# Designing a minibinder against Phage tail protein E

The binder covers a largely helical surface of Phage tail protein E, where leucine, valine, methionine and phenylalanine side chains lie near a few lysines and an acidic tail. The binder has 81 residues in three helices. Every structure here is predicted, and every change in binding is a computational model's judgment of that structure rather than a measurement.

Target sequence: MKKQVTLSTPIKRGNSEIKEVTILKPNVLALKGLKLLDVMQFDVNALTVLLPRVTKPSLIKKDIEQLEIADFTKLSTELAGFFGSESEEDEETGKDEATLNA

Starting binder: SAAEERAFRLQSYRLGILRQFIEWYREGLLSTPEDIRQLRAVYRASVARSRRIGRENPRLERRLRPRVRRVQREYREAMNQ

The predicted pose of the binder on its target:
Amino acid sequence: MKKQVTLSTPIKRGNSEIKEVTILKPNVLALKGLKLLDVMQFDVNALTVLLPRVTKPSLIKKDIEQLEIADFTKLSTELAGFFGSESEEDEETGKDEATLNA
Amino acid sequence: SAAEERAFRLQSYRLGILRQFIEWYREGLLSTPEDIRQLRAVYRASVARSRRIGRENPRLERRLRPRVRRVQREYREAMNQ
């Protein structure tokens, strides 16, 4: 299962750019070295480690550091959607671009 | 309200993540003593947050209740195996 995200501000890689990022559903190995509580709370440092493991092209730390807040939130929201896409979500409508932290 | 919808979505995402962790535990993919400690900690944190929500917003609690009860059942079944 995968989702494609178009970045509002492309990431620069030398003479090229990353405009679109594909996010893959995490498996348990994607969580290696991460604390489950940090992942559940969408801790920024945890997501900076997790995103390279589940993105195509693989976003490195320097790419993630370039992201505007809106794009980081967009990627985080789509990643979270893999877990919250159970049948009871059919009543939800608009996009979730809000902060994922409580 | 908009704040209520935001809180509902956020807590629903957290419950969904917890359900995935429980499923990985049931599959034997979260098997070390540290994994089990972390799963218990995440479960306790989720229950505590849901209780906090219920004290502050009974309407939101009612909307989340089916999801919370499902997670609690799945957790109990997984940990009692």
């Amino acid at each position: 299962m995968k989702k494609q995200v178009t970045l509002s501000t492309p990431i620069k890689r030398g003479n090229s750019e990353i405009k679109e990022v594909t996010i893959l559903k995490p498996n348990v190995l994607a969580l290696k070295g991460l604390k489950l509580l940090d992942v559940m709370q969408f801790d920024v440092n945890a997501l900076t480690v997790l995103l390279p493991r589940v993105t195509k092209p693989s976003l490195i730390k320097k790419d993630i550091e370039q992201l505007e807040i809106a794009d980081f939130t967009k990627l985080s929201t789509e990643l979270a959607g893999f877990f919250g896409s159970e049948s009871e979500e059919d009543e939800e409508t608009g996009k979730d671009e809000a902060t994922l932290n409580a | 309200s908009a704040a209520e919808e935001r809180a509902f979505r956020l807590q629903s995402y957290r419950l969904g993540i917890l359900r995935q962790f429980i499923e990985w535990y049931r599959e034997g993919l979260l098997s070390t003593p540290e994994d089990i400690r972390q799963l218990r900690a995440v479960y306790r944190a989720s229950v505590a947050r849901s209780r906090r929500i219920g004290r502050e917003n009974p309407r939101l609690e009612r909307r989340l209740r089916p999801r919370v009860r499902r997670v609690q059942r799945e957790y109990r079944e997984a940990m009692n195996q």

All mutations are in the binder. Each design is made from, and compared with, the parent sequence, meaning the best design so far.

## Contacts along the three helices

Problem: What follows from mutating Gln20 to Met in helix 1?

Solution: The mutation is computed to be unfavorable. Gln20 rests against target Phe83, whereas the methionine design cannot be placed reliably. Methionine often suits an aromatic neighbor, so the loss may reflect a preference for glutamine's polar tip.

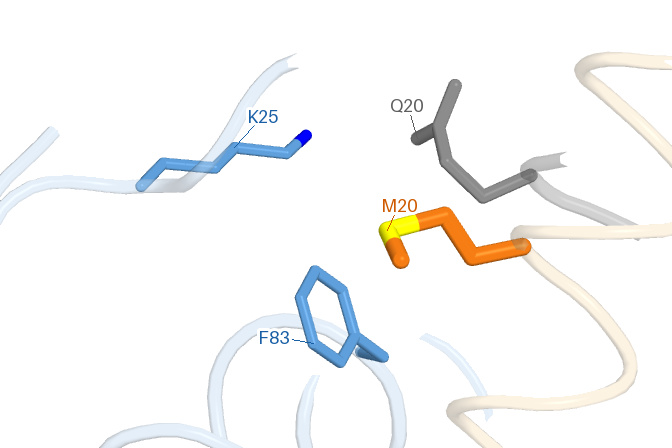
Gln20 to Met near target Lys25 and Phe83, with the old side chain gray, the new one orange and target residues blue. In every panel, a dashed line is a polar contact in that particular model; a bond that most other predictions lack is treated as absent in the text.

Problem: How does Phe21 to Asp, also in helix 1, fare?

Solution: It is computed to be strongly unfavorable. The ring lies against target Leu31 and Leu36, and with aspartate no dependable binding geometry emerges. A short, charged side chain probably covers these leucines poorly and is costly to bury.

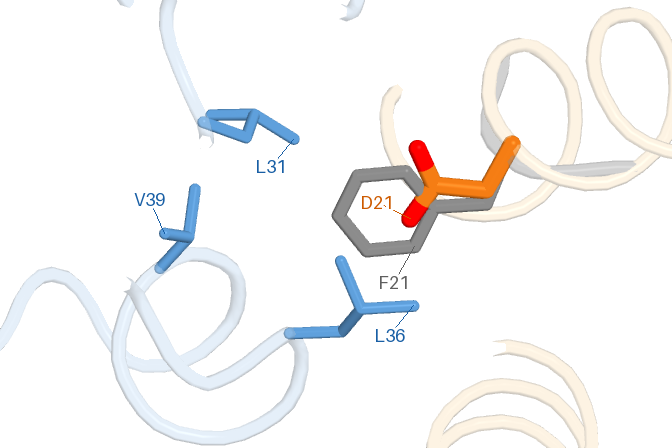
Phe21 to Asp, overlaid on the earlier pose, with target Leu31, Leu36 and Val39.

Problem: What is the effect of Arg9 to Gly in helix 1?

Solution: The computed effect is neutral, and the parent sequence stays. Arg9 forms a salt bridge with target Asp96; glycine makes no lasting contact, and the binder shifts. That charge pair appears to contribute little.

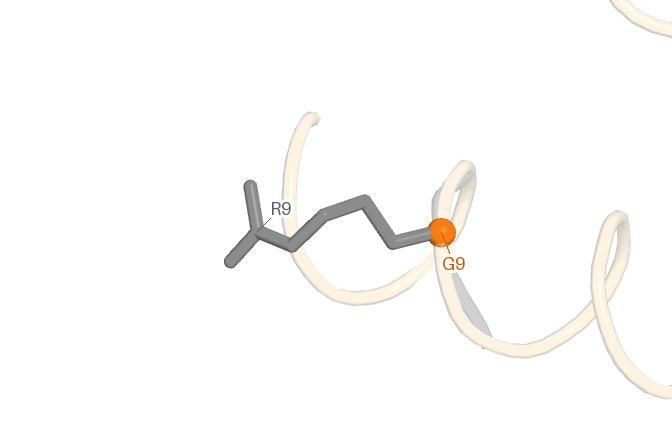
Arg9 to Gly, with the old binder overlaid on the new pose and no target residue close enough to draw.

Problem: What happens when Arg6 to Asn in helix 1 accompanies Gln38 to Ala in helix 2?

Solution: The pair is computed to be highly unfavorable. Arg6 only grazes target Ala98 and Thr99, while Gln38 touches target Leu36 and hydrogen-bonds to its backbone. The new design has no reliable placement. Losing that bond is the likelier cause, but the mutations are not separated.

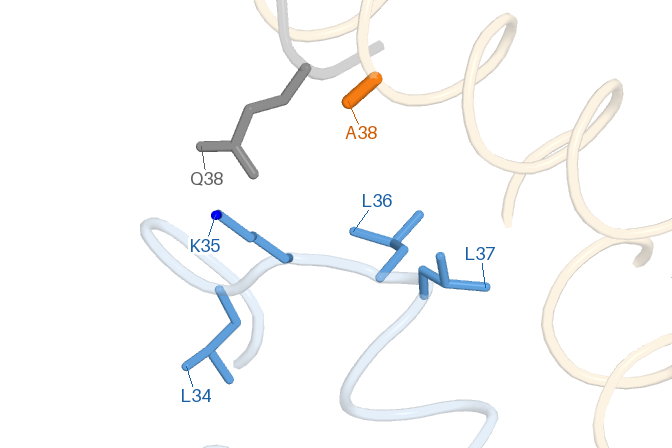
Gln38 to Ala beside target Leu34, Lys35, Leu36 and Leu37.

Problem: How does Arg67 to His in helix 3 compare?

Solution: It comes out about even in the computation and is not kept. The salt bridge to target Glu88 disappears, and histidine finds no steady partner. Exposed salt bridges often add little because water competes for both charges, which may apply here.

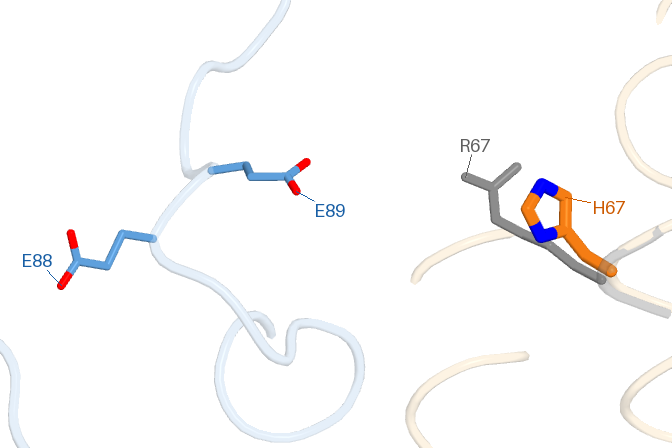
Arg67 to His near target Glu88 and Glu89.

## The rim of the interface

Problem: What comes of Leu18 to Phe in helix 1 together with Ala41 to Leu in helix 2?

Solution: This design is computed to be strongly favorable and becomes the parent sequence. Position 18 has no consistent target contact before or after, and Leu41 gains just a light touch on target Leu37. However, the binder shifts: its Leu10 reaches target Phe42, and its Gln38 meets target Lys35 and hydrogen-bonds to the backbone of target Leu37. The larger side chains may help indirectly by reseating the helices, though neither can be credited alone.

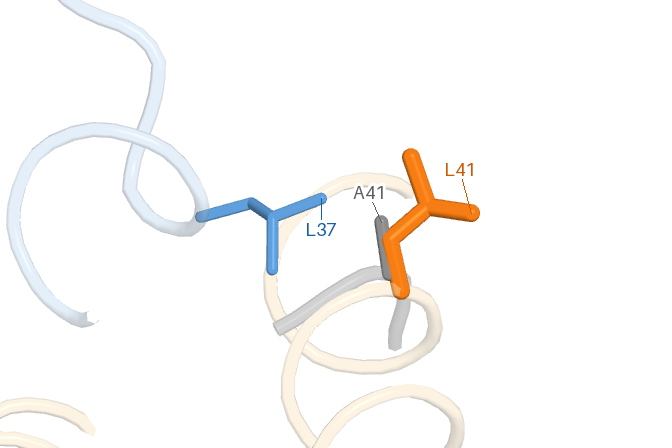
Ala41 to Leu beside target Leu37, with the old binder overlaid on the new pose.

Problem: What does Glu23 to Gln do in helix 1?

Solution: Predicted binding is essentially unchanged, so Glu23 stays. Neither side chain holds a target contact, which probably explains why the charge matters little.

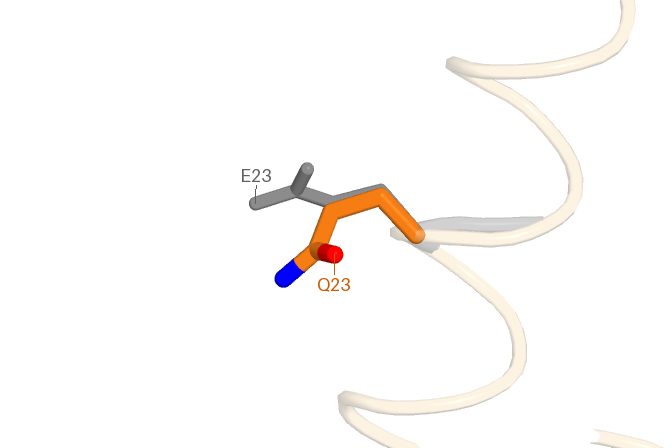
Glu23 to Gln, with the old binder overlaid on the new pose and no target residue within drawing range.

Problem: What about reversing a charge in helix 1, Arg19 to Glu?

Solution: The reversal is computed to be neutral and is not adopted. Arg19 pairs with target Glu86 in the starting design, but has no stable partner in the current parent sequence. Glutamate has none either, so there seems little to lose.

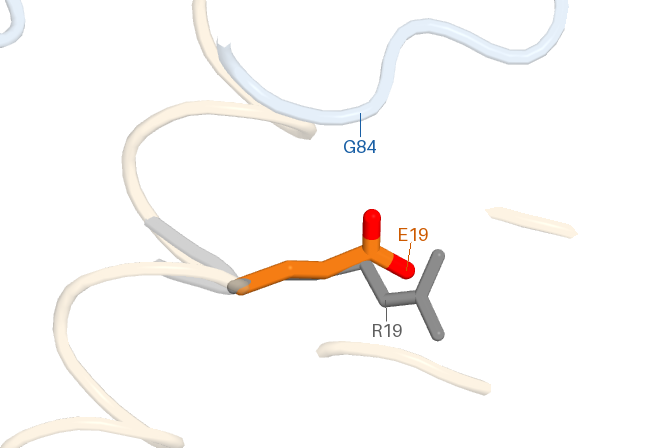
Arg19 to Glu near target Gly84, with the old binder overlaid on the new pose.

Problem: How does the design respond to Arg70 to His in helix 3?

Solution: The prediction hardly moves, and Arg70 remains. Arginine skims target Glu91 and Glu92; with histidine, those contacts vanish and the binder shifts. Such glancing contacts with the acidic tail appear dispensable.

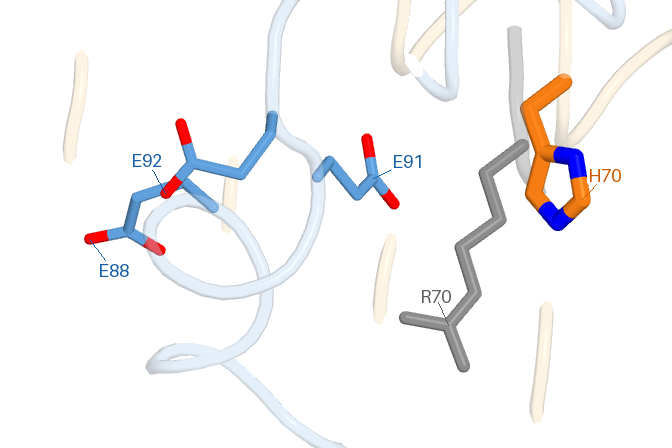
Arg70 to His near target Glu88, Glu91 and Glu92.

## Helices 1 and 2 and their connecting loop

Problem: What results from Phe21 to Val in helix 1?

Solution: Valine is computed to be very unfavorable. Phe21 now spans target Leu31, Leu36 and Val39, while the valine design lacks a trustworthy pose. Taken with the aspartate result, this suggests that the position needs the ring's size as well as its nonpolar character.

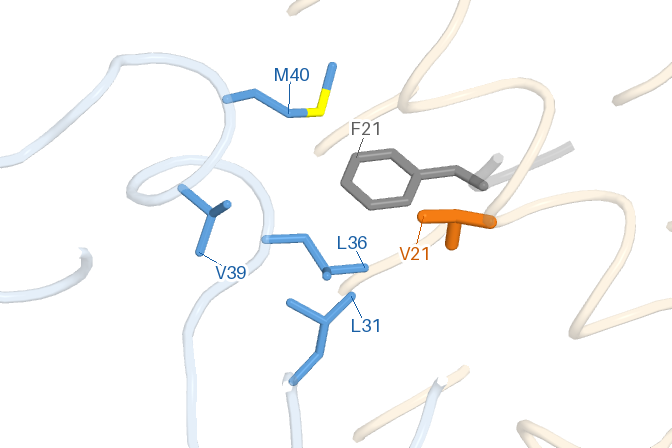
Phe21 to Val among target Leu31, Leu36, Val39 and Met40.

Problem: How do Leu30 to Tyr in the loop and Leu41 to Met in helix 2 perform together?

Solution: The computed result is strongly unfavorable. Binder Leu30 sits against target Val28, and Leu41 brushes target Leu37; after mutation, the binder's placement is uncertain. Tyrosine may crowd the loop, but the contacts cannot show which mutation is responsible.

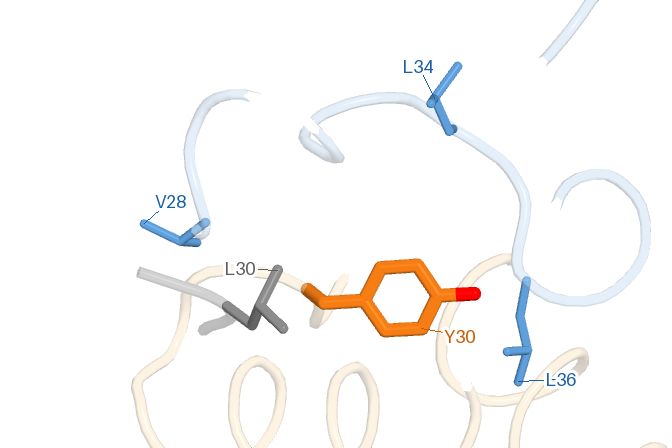
Leu30 to Tyr near target Val28, Leu34 and Leu36.

Problem: What is the outcome of Gln38 to Ile in helix 2?

Solution: It is computed to be unfavorable by a wide margin. Gln38 lies along target Lys35 and Leu36 and hydrogen-bonds to the target backbone at Leu36 and Leu37. Isoleucine's side chain cannot make these bonds, and no convincing complex is predicted. This single mutation supports the inference that the amide anchors helix 2.

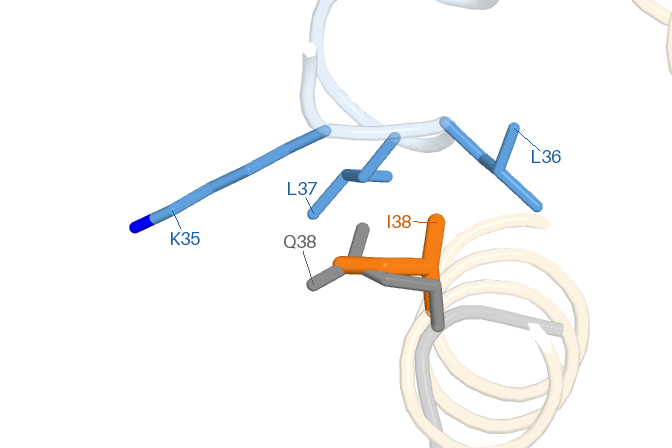
Gln38 to Ile, overlaid on the earlier pose, with target Lys35, Leu36 and Leu37.

Problem: Where does Ile17 to Leu, in helix 1, leave the design?

Solution: The mutation is computed to be favorable and is carried forward. Both side chains touch target Met40 and Phe83, but leucine trades target Phe42 for Val39. As the binder shifts, its Tyr13 reaches target Met40 and Phe83 and hydrogen-bonds to the backbone of target Val39, while its Phe21 leaves that valine. Moving the branch point outward may let helix 1 settle more snugly.

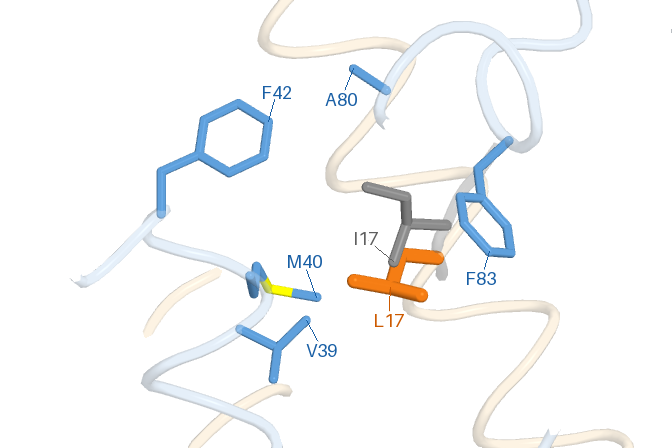
Ile17 to Leu among target Val39, Met40, Phe42, Ala80 and Phe83.

## The central face and its flanks

Problem: What happens with Leu39 to Phe in helix 2 plus Arg67 to Trp in helix 3?

Solution: Together they are computed to be unfavorable. Binder Leu39 rests on target Leu36, which phenylalanine only grazes. Trp67 brushes target Ser85 and Glu86, where Arg67 has no persistent contact. Poorer packing at position 39 could explain the loss, though either mutation may contribute.

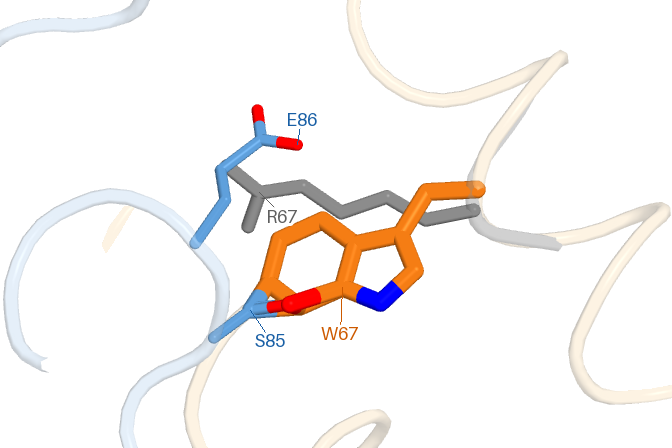
Arg67 to Trp near target Ser85 and Glu86, with the old binder overlaid on the new pose.

Problem: How does Trp24 to Leu in helix 1 turn out?

Solution: Leucine is computed to be favorable and joins the parent sequence. It keeps tryptophan's contacts with target Val28 and Leu31 but gives up Asn27. The binder shifts, bringing its Leu17 onto target Leu31 and Leu36, and its Phe18 onto target Leu36. Meanwhile, binder Phe21, Leu29 and Gln38 part from target Met40, Val28 and Lys35, respectively. The smaller side chain may allow a closer central fit that outweighs these losses.

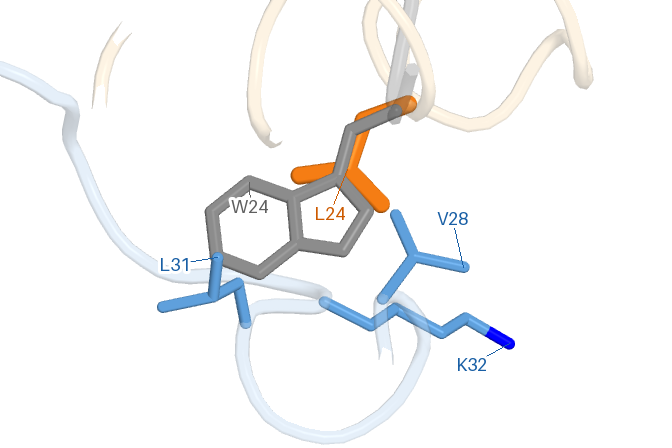
Trp24 to Leu near target Val28, Leu31 and Lys32, with the old binder overlaid on the new pose.

Problem: What follows from Leu41 to Arg in helix 2?

Solution: This mutation is computed to be neutral, and leucine stays. Both side chains make only marginal contact with target Leu37, suggesting a position exposed enough to accept a charge.

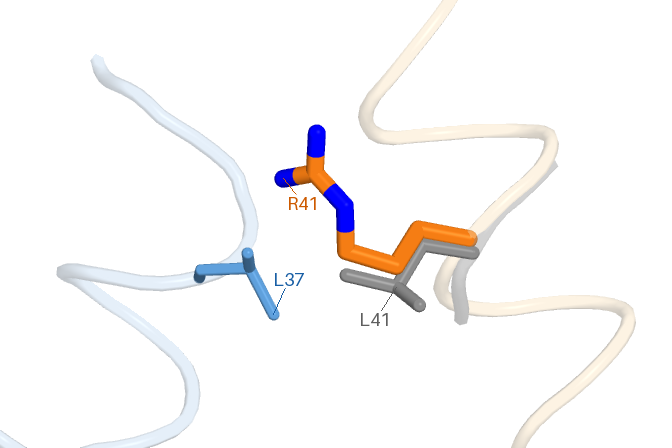
Leu41 to Arg beside target Leu37.

Problem: What does Leu17 to Phe do in helix 1?

Solution: It is computed to be severely unfavorable. Leu17 nestles among target Leu31, Leu36, Val39, Met40 and Phe83, and the phenylalanine design has no well-defined placement. Since even isoleucine and leucine differ here, shape probably matters, and the rigid ring may overfill the space.

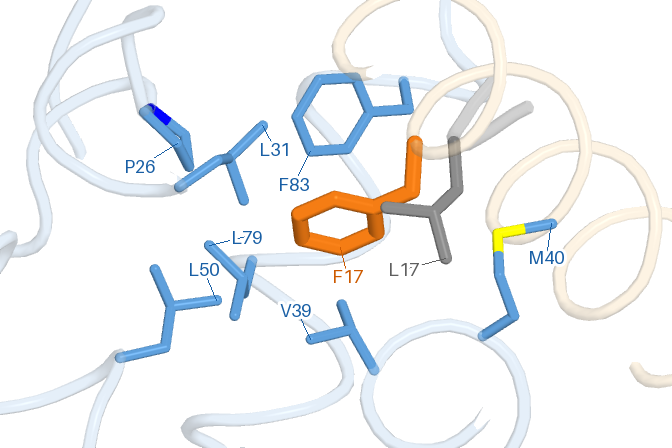
Leu17 to Phe, with target residues including Leu31, Val39, Met40 and Phe83.

Problem: How does Gln20 to Tyr in helix 1 fare?

Solution: The computation finds it strongly unfavorable. Gln20 contacts target Leu31 and Phe83; tyrosine keeps the latter and hydrogen-bonds to the backbone of target Pro26. The binder shifts, and its Phe21 and Gln38 gain packing, but its Ser12 leaves target Gly84 and its Tyr13 loses both target Met40 and the bond to target Val39. The new bond apparently cannot repay that disruption. Methionine also does worse here, suggesting that glutamine's size and polarity suit the site.

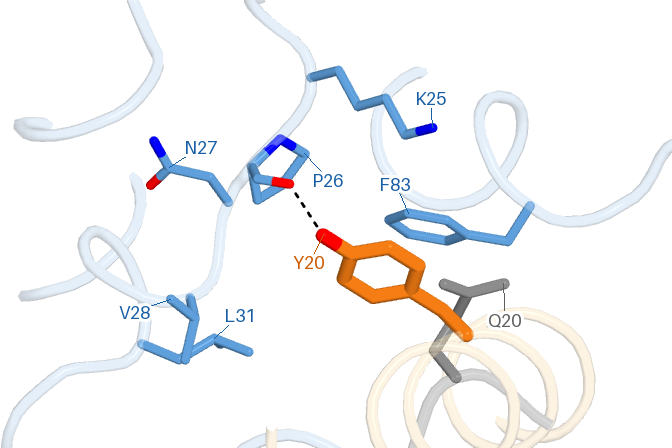
Gln20 to Tyr, with target residues including Pro26, Leu31 and Phe83.

Problem: What is the effect of Ser12 to Lys in helix 1?

Solution: Lysine is computed to be unfavorable, so serine remains. Both touch target Gly84, and lysine adds a salt bridge to target Glu88. The contacts do not explain the loss.

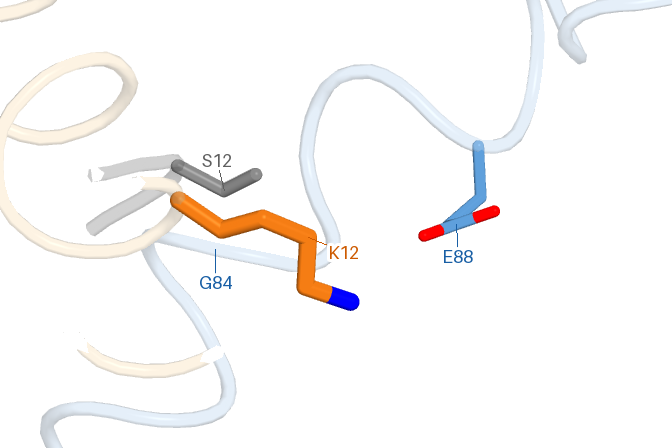
Ser12 to Lys near target Gly84 and Glu88.

## The whole interface

The best design combines Ile17 to Leu, Leu18 to Phe, Trp24 to Leu and Ala41 to Leu. It is computed to be far more favorable than the start, and its interface is predicted with confidence.

Final binder: SAAEERAFRLQSYRLGLFRQFIELYREGLLSTPEDIRQLRLVYRASVARSRRIGRENPRLERRLRPRVRRVQREYREAMNQ

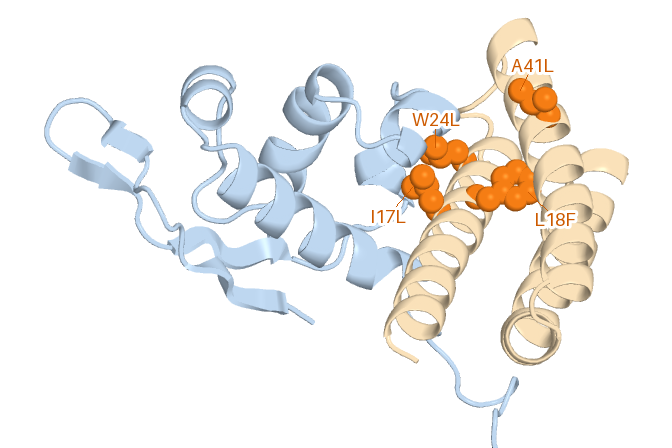
The final complex, with the target pale blue, the binder pale orange and side chains that differ from the start as orange spheres.

The predictions favor a closely fitted nonpolar face over target Leu31, Leu36, Val39, Met40 and Phe83. On binder helix 1, that means leucine at 17, phenylalanine at 21 and leucine in preference to tryptophan at 24. Binder Tyr13 and Val42 also cover this patch, although neither is tested by mutation. Phe18 and Leu41 are favored as a pair, with position 41 also tolerating arginine.

Among the binder's polar residues, the predictions favor Gln38 for hydrogen bonds to the target backbone, Gln20 beside target Phe83, and serine over lysine at 12. They give little reward for salt bridges to the acidic tail. The changes they advise against are shrinking or charging position 21, placing phenylalanine at 17, and replacing the glutamine at 20 or 38 with a more hydrophobic side chain.